A nanobody against primosomal replication protein N

The starting design is a nanobody modelled against primosomal replication protein N from Betaproteobacteria. All structures and outcomes here are computed, and none has been checked by experiment.

Target: MDTNRLTLTGVVAELEALRYTPAGVPLVGLRIRHESQQIEAGAARRVNVEMAAVAIGEMAQRISALPSGSRISVEGFLARKSQQSYQIVLHICSLKTV

Starting nanobody: QVQLVESGGGLVQPGGSLRLSCAASRSISGALASGWYRQAPGKERESVASHYRNGSILYADSVKGRFTISRDNAKNTVYLQMNSLKPEDTAVYYCTTKFLGDKDNSWGQGTQVTVSS

The two are predicted to dock like this:
């Protein structure tokens, strides 16, 4: 069975307004800005990335209440934004403030 | 638009207790969240406890079992009961609330908590 799990720590860069699916499920999108130092092929590398993310349900309510500039640690899975998109979105399943 | 005023901070010995209060200038019962953040010198502000509109509560791992958030809707007040205090709890504690439709949180001015022998 393939695994699909990503853990990321970063700062909330953009936070969209809380909205609802037609079925009434809360939904929120955000961008997480990550910066770290990594070792790749024996060499240090500074990594900067801004990750598109989404949360639904209770997680959306928690995410939507975050202040601007919050530092968070999240875990979730990656999926395409849509069938027709190359954009990858992190679906947040757990939230921990750091 | 909402004003938040914290009180109840002070100097306490390790193992002691303090109760923080946050008085809001208007009703907070409908807020998306109300809660407490803290900031120690030279560190970033961090979440301590949050009370969400749906009734759920989230605590930072470092305070679970020691701190309890609550609110009194009749008084528009949020409380943080802090037990078994440790030196690492030393920080300025800020009350915050966020309403549906607001761009960002409202913040109080903060109350100092110092845990030292």
């Amino acid at each position: 069975m393939d695994t699909n799990r990503l853990t990321l720590t970063g700062v909330v860069a953009e936070l969209e307004a809380l909205r609802y699916t037609p079925a009434g499920v809360p939904l929120v999108g955000l961008r997480i800005r990550h910066e770290s130092q990594q070792i790749e092929a024996g060499a240090a590398r500074r990594v900067n990335v801004e990750m598109a993310a989404v949360a639904i349900g209770e997680m959306a309510q928690r995410i939507s209440a975050l202040p601007s500039g919050s530092r968070i640690s999240v875990e979730g899975f990656l999926a395409r934004k849509s069938q027709q998109s190359y954009q990858i979105v992190l679906h947040i399943c757990s939230l921990k403030t750091v | 638009q909402v004003q938040l005023v914290e009180s109840g901070g002070g100097l306490v010995q390790p193992g002691g207790s303090l109760r923080l209060s946050c008085a809001a200038s208007r009703s907070i019962s409908g807020a998306l969240a109300s809660g407490w953040y803290r900031q120690a010198p030279g560190k970033e502000r961090e979440s301590v406890a949050s009370h969400y509109r749906n009734g759920s509560i989230l605590y930072a791992d470092s305070v679970k079992g020691r701190f309890t958030i609550s609110r009194d809707n009749a008084k528009n007040t949020v409380y943080l009961q802090m037990n078994s205090l440790k030196p690492e709890d030393t920080a300025v504690y800020y009350c915050t609330t966020k309403f549906l439709g607001d761009k960002d949180n409202s913040w109080g001015q903060g109350t100092q908590v110092t845990v030292s022998s």

Numbering runs sequentially along each chain, not by an antibody scheme. The nanobody sits across a target helix, spanning E58 to A65, and the loop that follows. Its CDR2 and CDR3 meet the helix, while its framework residues Y37 and W107 rest on the target's P67. Framework E44 and D61 form salt bridges with the target's R71 and K96. Each mutant is made from the best design so far, called the incumbent, and compared with it.

The first mutant combines L58->K in CDR2 with N105->M in CDR3, and is predicted to be much the weaker binder. In the incumbent, L58 grazes the target's R62 and N105 lies against its P67. The mutant has no reliable placement. A lysine near an arginine may be repelled, but the effects of the mutations cannot be separated.

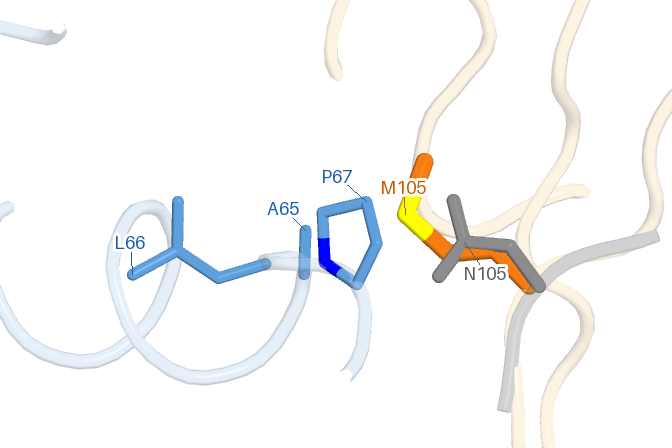
N105->M laid onto the earlier pose near target A65, L66 and P67, with the old side chain gray, the new one orange and the target blue. Only one of the repeated predictions is pictured each time, with dashes for its possible hydrogen bonds; the text goes by what most predictions agree on, which may be fewer bonds.

With N54->D and S56->Y, both in CDR2, the binding outlook is likely positive. N54 only brushed the target's E58 and Q61, and S56 hydrogen-bonded to E58. Now D54 forms a salt bridge with the target's R62, despite the like charge of E58 nearby, and Y56 lies against that same arginine. The binder's L58 also reaches the target's T97. An arginine offers both a charge and a broad surface, so an acid and a ring plausibly suit it together. This mutant becomes the incumbent.

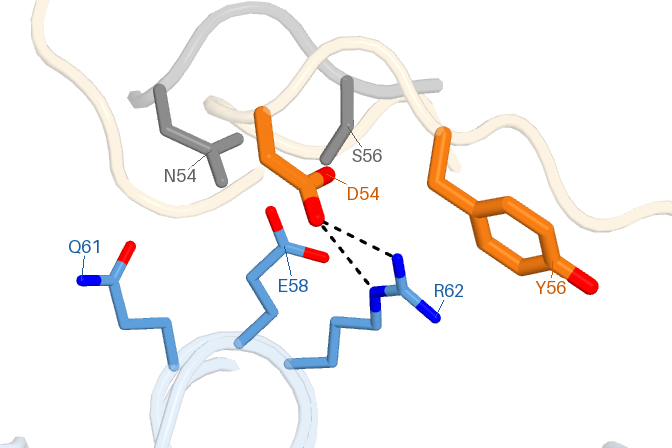
N54->D and S56->Y with target E58, Q61 and R62.

When N105->E is introduced into CDR3, predicted binding is greatly weakened. N105 rested on the target's P67, and with glutamate no dependable pose emerges. Proline offers a charge no partner, and since methionine also featured in a loss, the extra length may matter too.

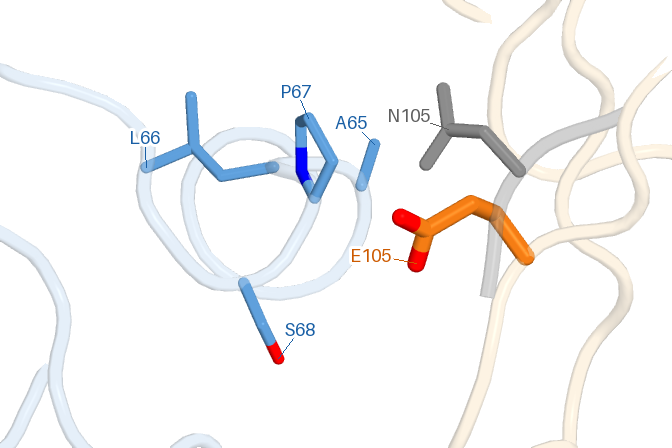
N105->E with target A65, L66, P67 and S68.

The mutant carrying Y52->F in CDR2 and L100->F in CDR3 is predicted to be the stronger binder. Position 52 still covers the target's R62 and A65, and position 100 still meets its L18. Losing a hydroxyl or enlarging a hydrophobic side chain could improve the fit, but the unchanged partners do not reveal which helps. Both mutations are carried forward.

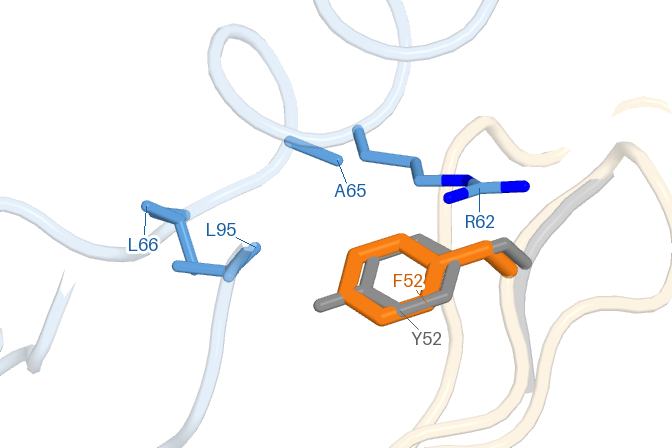
Y52->F with target R62, A65, L66 and L95.

For F52->T in CDR2, the binding outlook is likely to be strongly negative. The ring spanned the target's R62 and A65, and without it the model finds no convincing arrangement. A short, polar threonine probably cannot fill the same space.

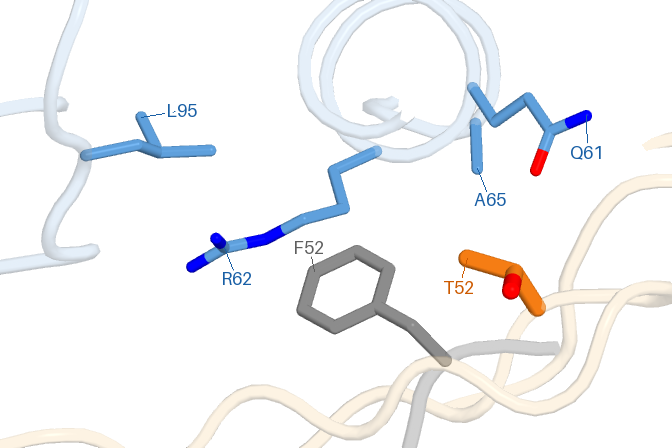
F52->T with target Q61, R62, A65 and L95.

When F52->W and Y56->R enter CDR2 together, modelled binding falls sharply. Both original rings lay against the target's R62, and the mutant's position is uncertain. Tryptophan may be too bulky, and the new arginine may repel R62. Either could account for the loss.

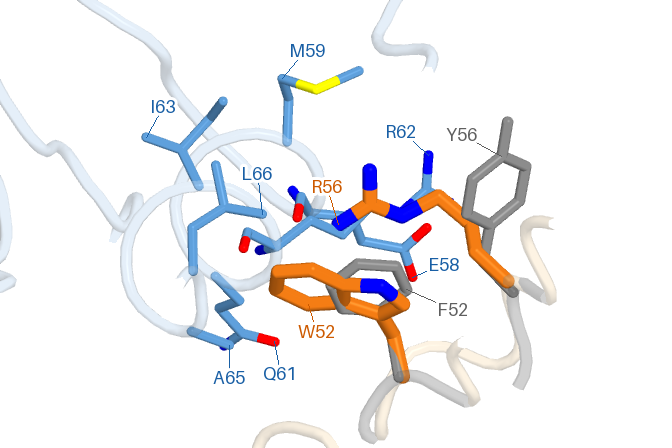
F52->W and Y56->R laid onto the earlier pose near target E58, R62, A65 and L66.

The CDR2 mutant with D54->N and Y56->L is expected to bind far more weakly. It gives up the charge that paired with the target's R62 and the ring beside it, and cannot be placed with confidence. Leucine's own effect is not isolated.

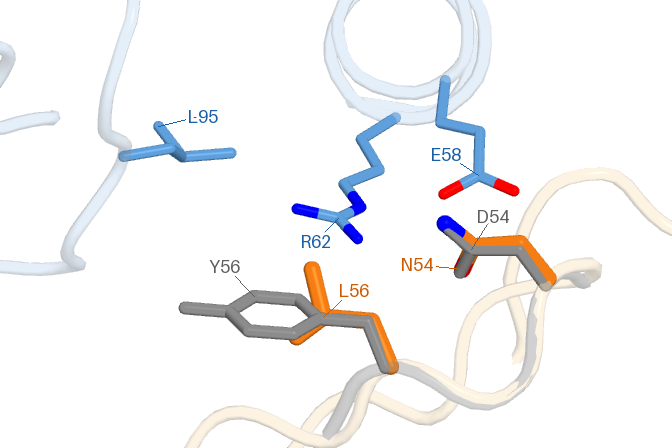
D54->N and Y56->L laid onto the earlier pose near target E58, R62 and L95.

Restoring the starting residues with D54->N and Y56->S gives a strongly negative binding outlook. N54 hydrogen-bonds to the target's E58 instead of pairing with R62, and S56 merely skims E58. The binder's L58 also leaves the target's K96 and T97. A hydrogen bond to E58 appears to be a poor substitute for holding R62.

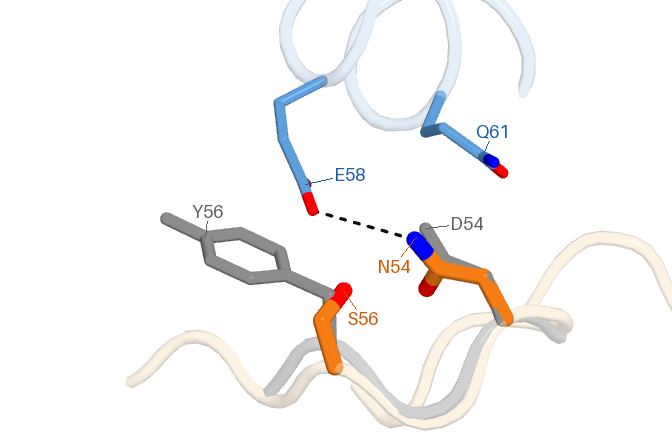
D54->N and Y56->S near target E58 and Q61, with the old binder laid onto the new pose.

When F52->Y and Y56->S are introduced, predicted binding is much reduced. Y52 keeps the contacts with the target's R62 and A65, but S56 makes only glancing contact with E58 and R62. Although D54 is unchanged, it loses its salt bridge and settles against Q61, while the binder's L58 parts from the target's L95 and K96. This suggests that the salt bridge depends on neighbouring side chains to position it.

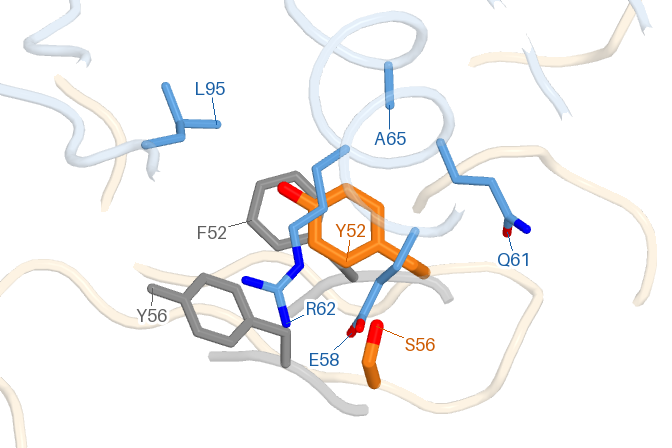
F52->Y and Y56->S with target E58, Q61, R62, A65 and L95.

The mutant pairing Y56->R in CDR2 with D104->A in CDR3 is computed to be a far weaker binder. Y56 lay along the target's R62, and D104 hydrogen-bonded to the side chain and backbone of its S68. No trustworthy pose remains. Repulsion between arginines is again plausible, though the removal of D104 confounds the comparison.

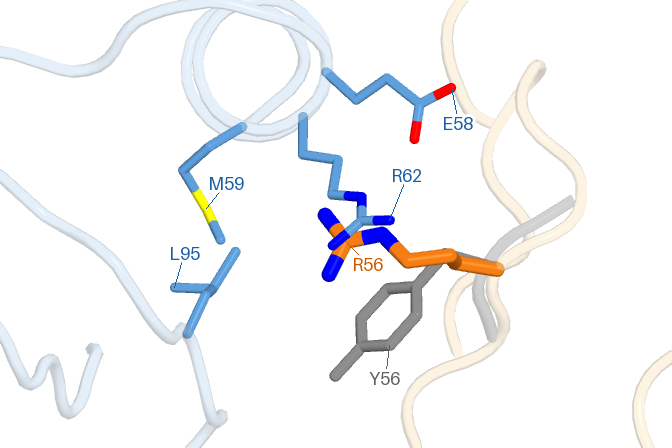
Y56->R laid onto the earlier pose near target E58, M59, R62 and L95.

For K98->V in CDR3, a large loss of binding is the likely outlook. K98 lay across the target's A65 and hydrogen-bonded to the backbone of S64, and the mutant has no settled placement. Exposed carbonyls at the end of a helix suit a positively charged donor, and valine has neither the reach nor the chemistry to serve them.

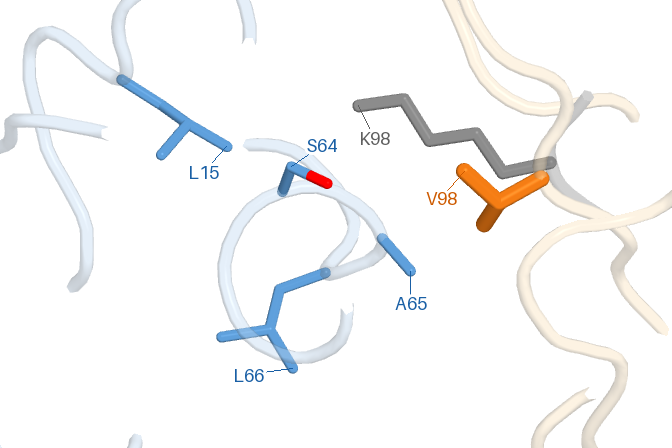
K98->V laid onto the earlier pose near target L15, S64, A65 and L66.

When D54->N is introduced alone, predicted binding is severely weakened. Asparagine is nearly the same size as aspartate and would relieve repulsion from the target's E58, but it cannot form the salt bridge with R62. The pose becomes unreliable. The negative charge thus appears to matter in itself, and its removal could explain both earlier mutants containing this mutation.

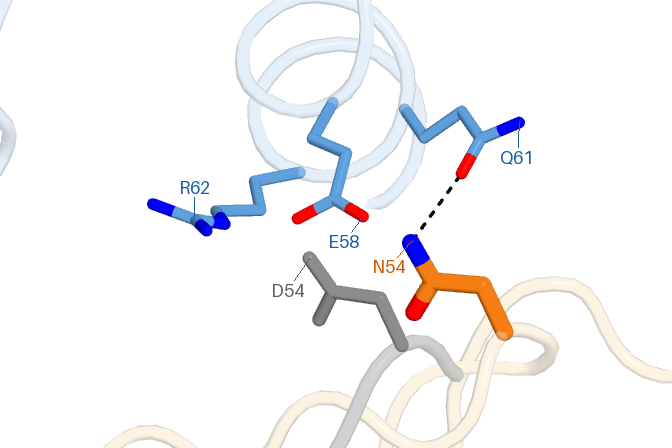
D54->N with target E58, Q61 and R62.

The D104->Q mutant, altered in CDR3, is predicted to be neither stronger nor weaker. The hydrogen bonds to the target's S68 disappear, and glutamine finds no lasting contact. Those bonds seem dispensable, which casts more suspicion on R56 in the earlier pairing with D104->A. The incumbent keeps D104.

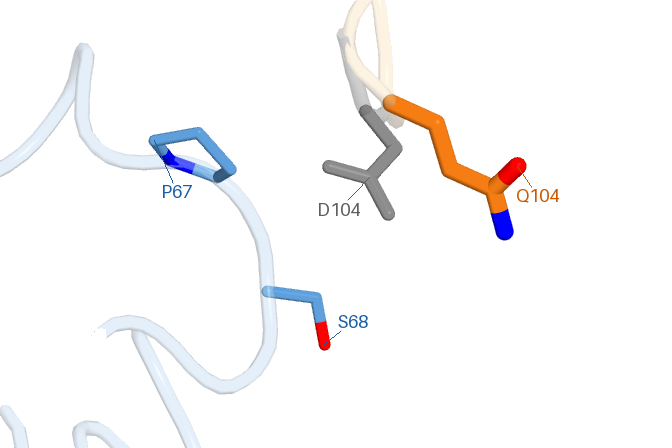
D104->Q with target P67 and S68.

With A33->G in CDR1, the binding outlook is likely positive. Either residue only grazes the target's A65, and the changes appear elsewhere. The binder's L32 now nestles against the target's L18 and S64, and its Y37 hydrogen-bonds to S70, while F100 largely withdraws from L18. Removing a methyl group may give the loop the room or flexibility to settle closer. This mutant becomes the incumbent.

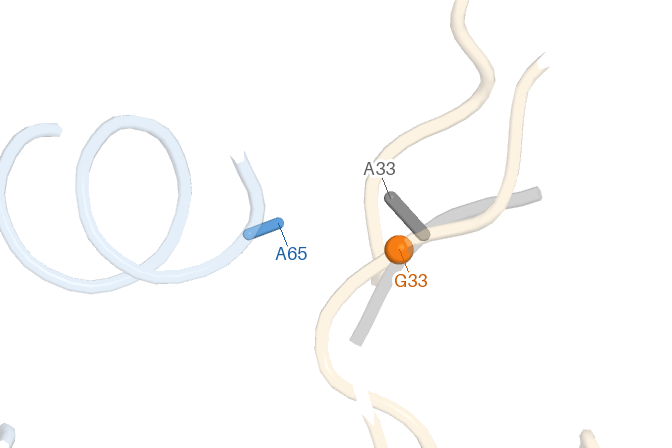
A33->G with target A65.

When F52->M is introduced into CDR2, modelled binding drops steeply. In the incumbent, F52 touches the target's R62, A65, L66 and L95. Methionine retains only R62 and L66, and the salt bridge from the binder's E44 to the target's R71 is lost. Hydrophobicity alone seems insufficient where a flat, rigid ring fits.

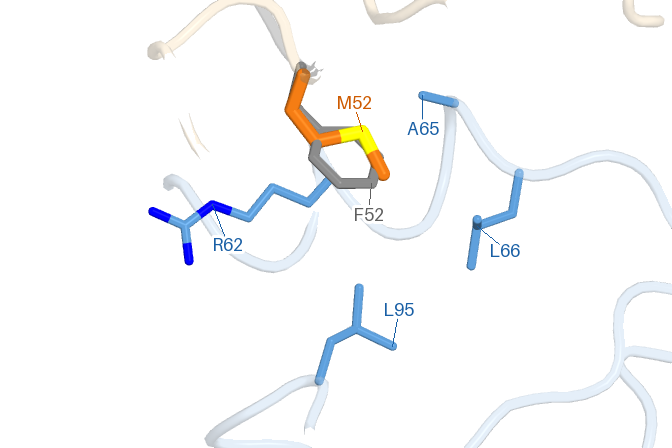
F52->M with target R62, A65, L66 and L95.

The CDR2 mutant with Y56->R and L58->M is predicted to be much the weaker binder. By now Y56 both flanks the target's R62 and hydrogen-bonds to the backbone of L95, while the binder's L58 lies against L95 and K96. The mutant yields no credible pose. Every mutant with R56 fares badly, consistent with charge repulsion, although each carries another mutation.

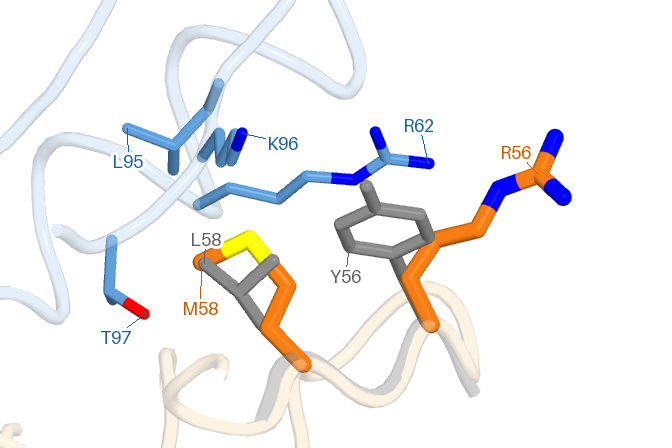
Y56->R and L58->M laid onto the earlier pose near target R62, L95, K96 and T97.

For D54->R in CDR2 with F100->M in CDR3, the predicted binding outlook is strongly negative. R54 forms a salt bridge with the target's E58 in place of the one to R62. M100 loses the faint contacts F100 made with the target's L18 and Y20, and the binder's Y59 loses a backbone hydrogen bond to T97. Switching charge partners apparently fails to compensate, though M100 may share the blame.

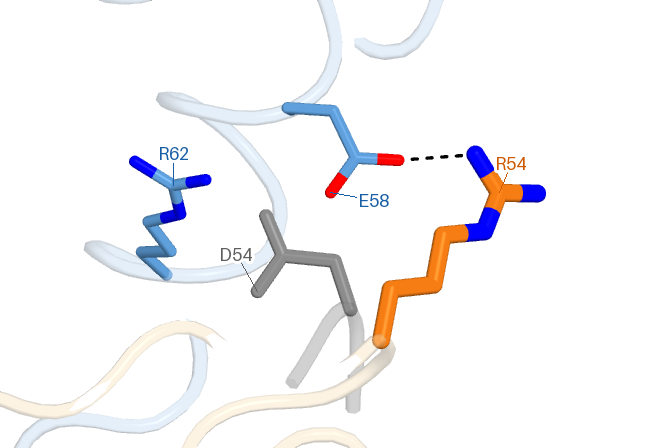
D54->R with target E58 and R62.

When L58->Y in CDR2 and T96->M in CDR3 are introduced, expected binding is greatly weakened. The binder's L58 fitted against the target's L95 and K96, and its T96 just reached P67. The model cannot place the mutant securely. Both replacements are larger, so crowding at either site is possible.

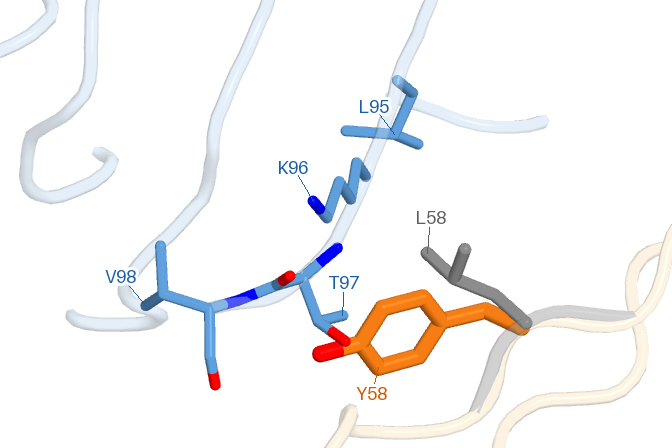
L58->Y laid onto the earlier pose near target L95, K96, T97 and V98.

The mutant with G33->S in CDR1 and Y56->F in CDR2 is predicted to be the weaker binder, though by less than the other losses. S33 gains a hydrogen bond to the backbone of the target's A65, but the L32 and Y37 contacts that arrived with glycine vanish. F56 stays against the target's R62 yet lacks the hydroxyl to bond with the backbone of L95. Either loss could outweigh the new bond.

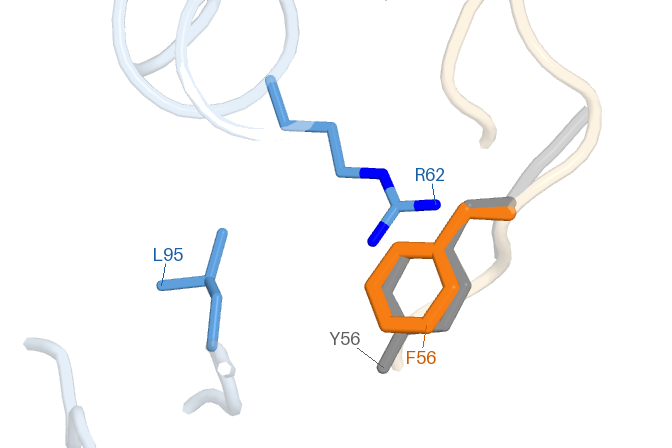
Y56->F with target R62 and L95.

The best design overall carries A33->G, Y52->F, N54->D, S56->Y and L100->F. It has a confidently modelled interface and is predicted to bind far better than the start.

Final nanobody: QVQLVESGGGLVQPGGSLRLSCAASRSISGALGSGWYRQAPGKERESVASHFRDGYILYADSVKGRFTISRDNAKNTVYLQMNSLKPEDTAVYYCTTKFFGDKDNSWGQGTQVTVSS

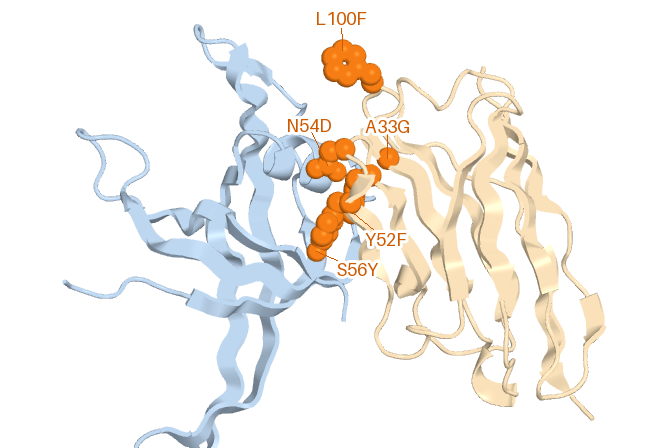
The final complex, with the target pale blue, the binder pale orange and the side chains that differ from the start as orange spheres.

The predictions favor a binder organized around the target's R62. They call for aspartate at binder position 54 to pair with it, even with the target's E58 close by, and phenylalanine at 52 to cover the patch from R62 to A65, L66 and L95. Tyrosine at 56 flanks the arginine and reaches the backbone of L95. Leucine at 58, against the target's L95 and K96, accompanies every improvement, although it is never changed alone.

At the end of the helix, the predictions favor lysine at binder position 98 for the backbone of S64, and a compact, neutral asparagine at 105 beside the target's P67, where the binder's Y37 and W107 also rest. Glycine at 33 appears to let L32 and Y37 engage more fully. Position 104 tolerates losing its hydrogen bonds, and the separate value of F100 is unresolved.

The changes to avoid, by these predictions, are removing the charge at 54, replacing the ring at 52 with a small or flexible side chain, shortening 98 to valine and placing glutamate at 105. Positive charges near the target's R62 are also suspect, and a new hydrogen bond or salt bridge seems to offer little when established contacts are lost along with it.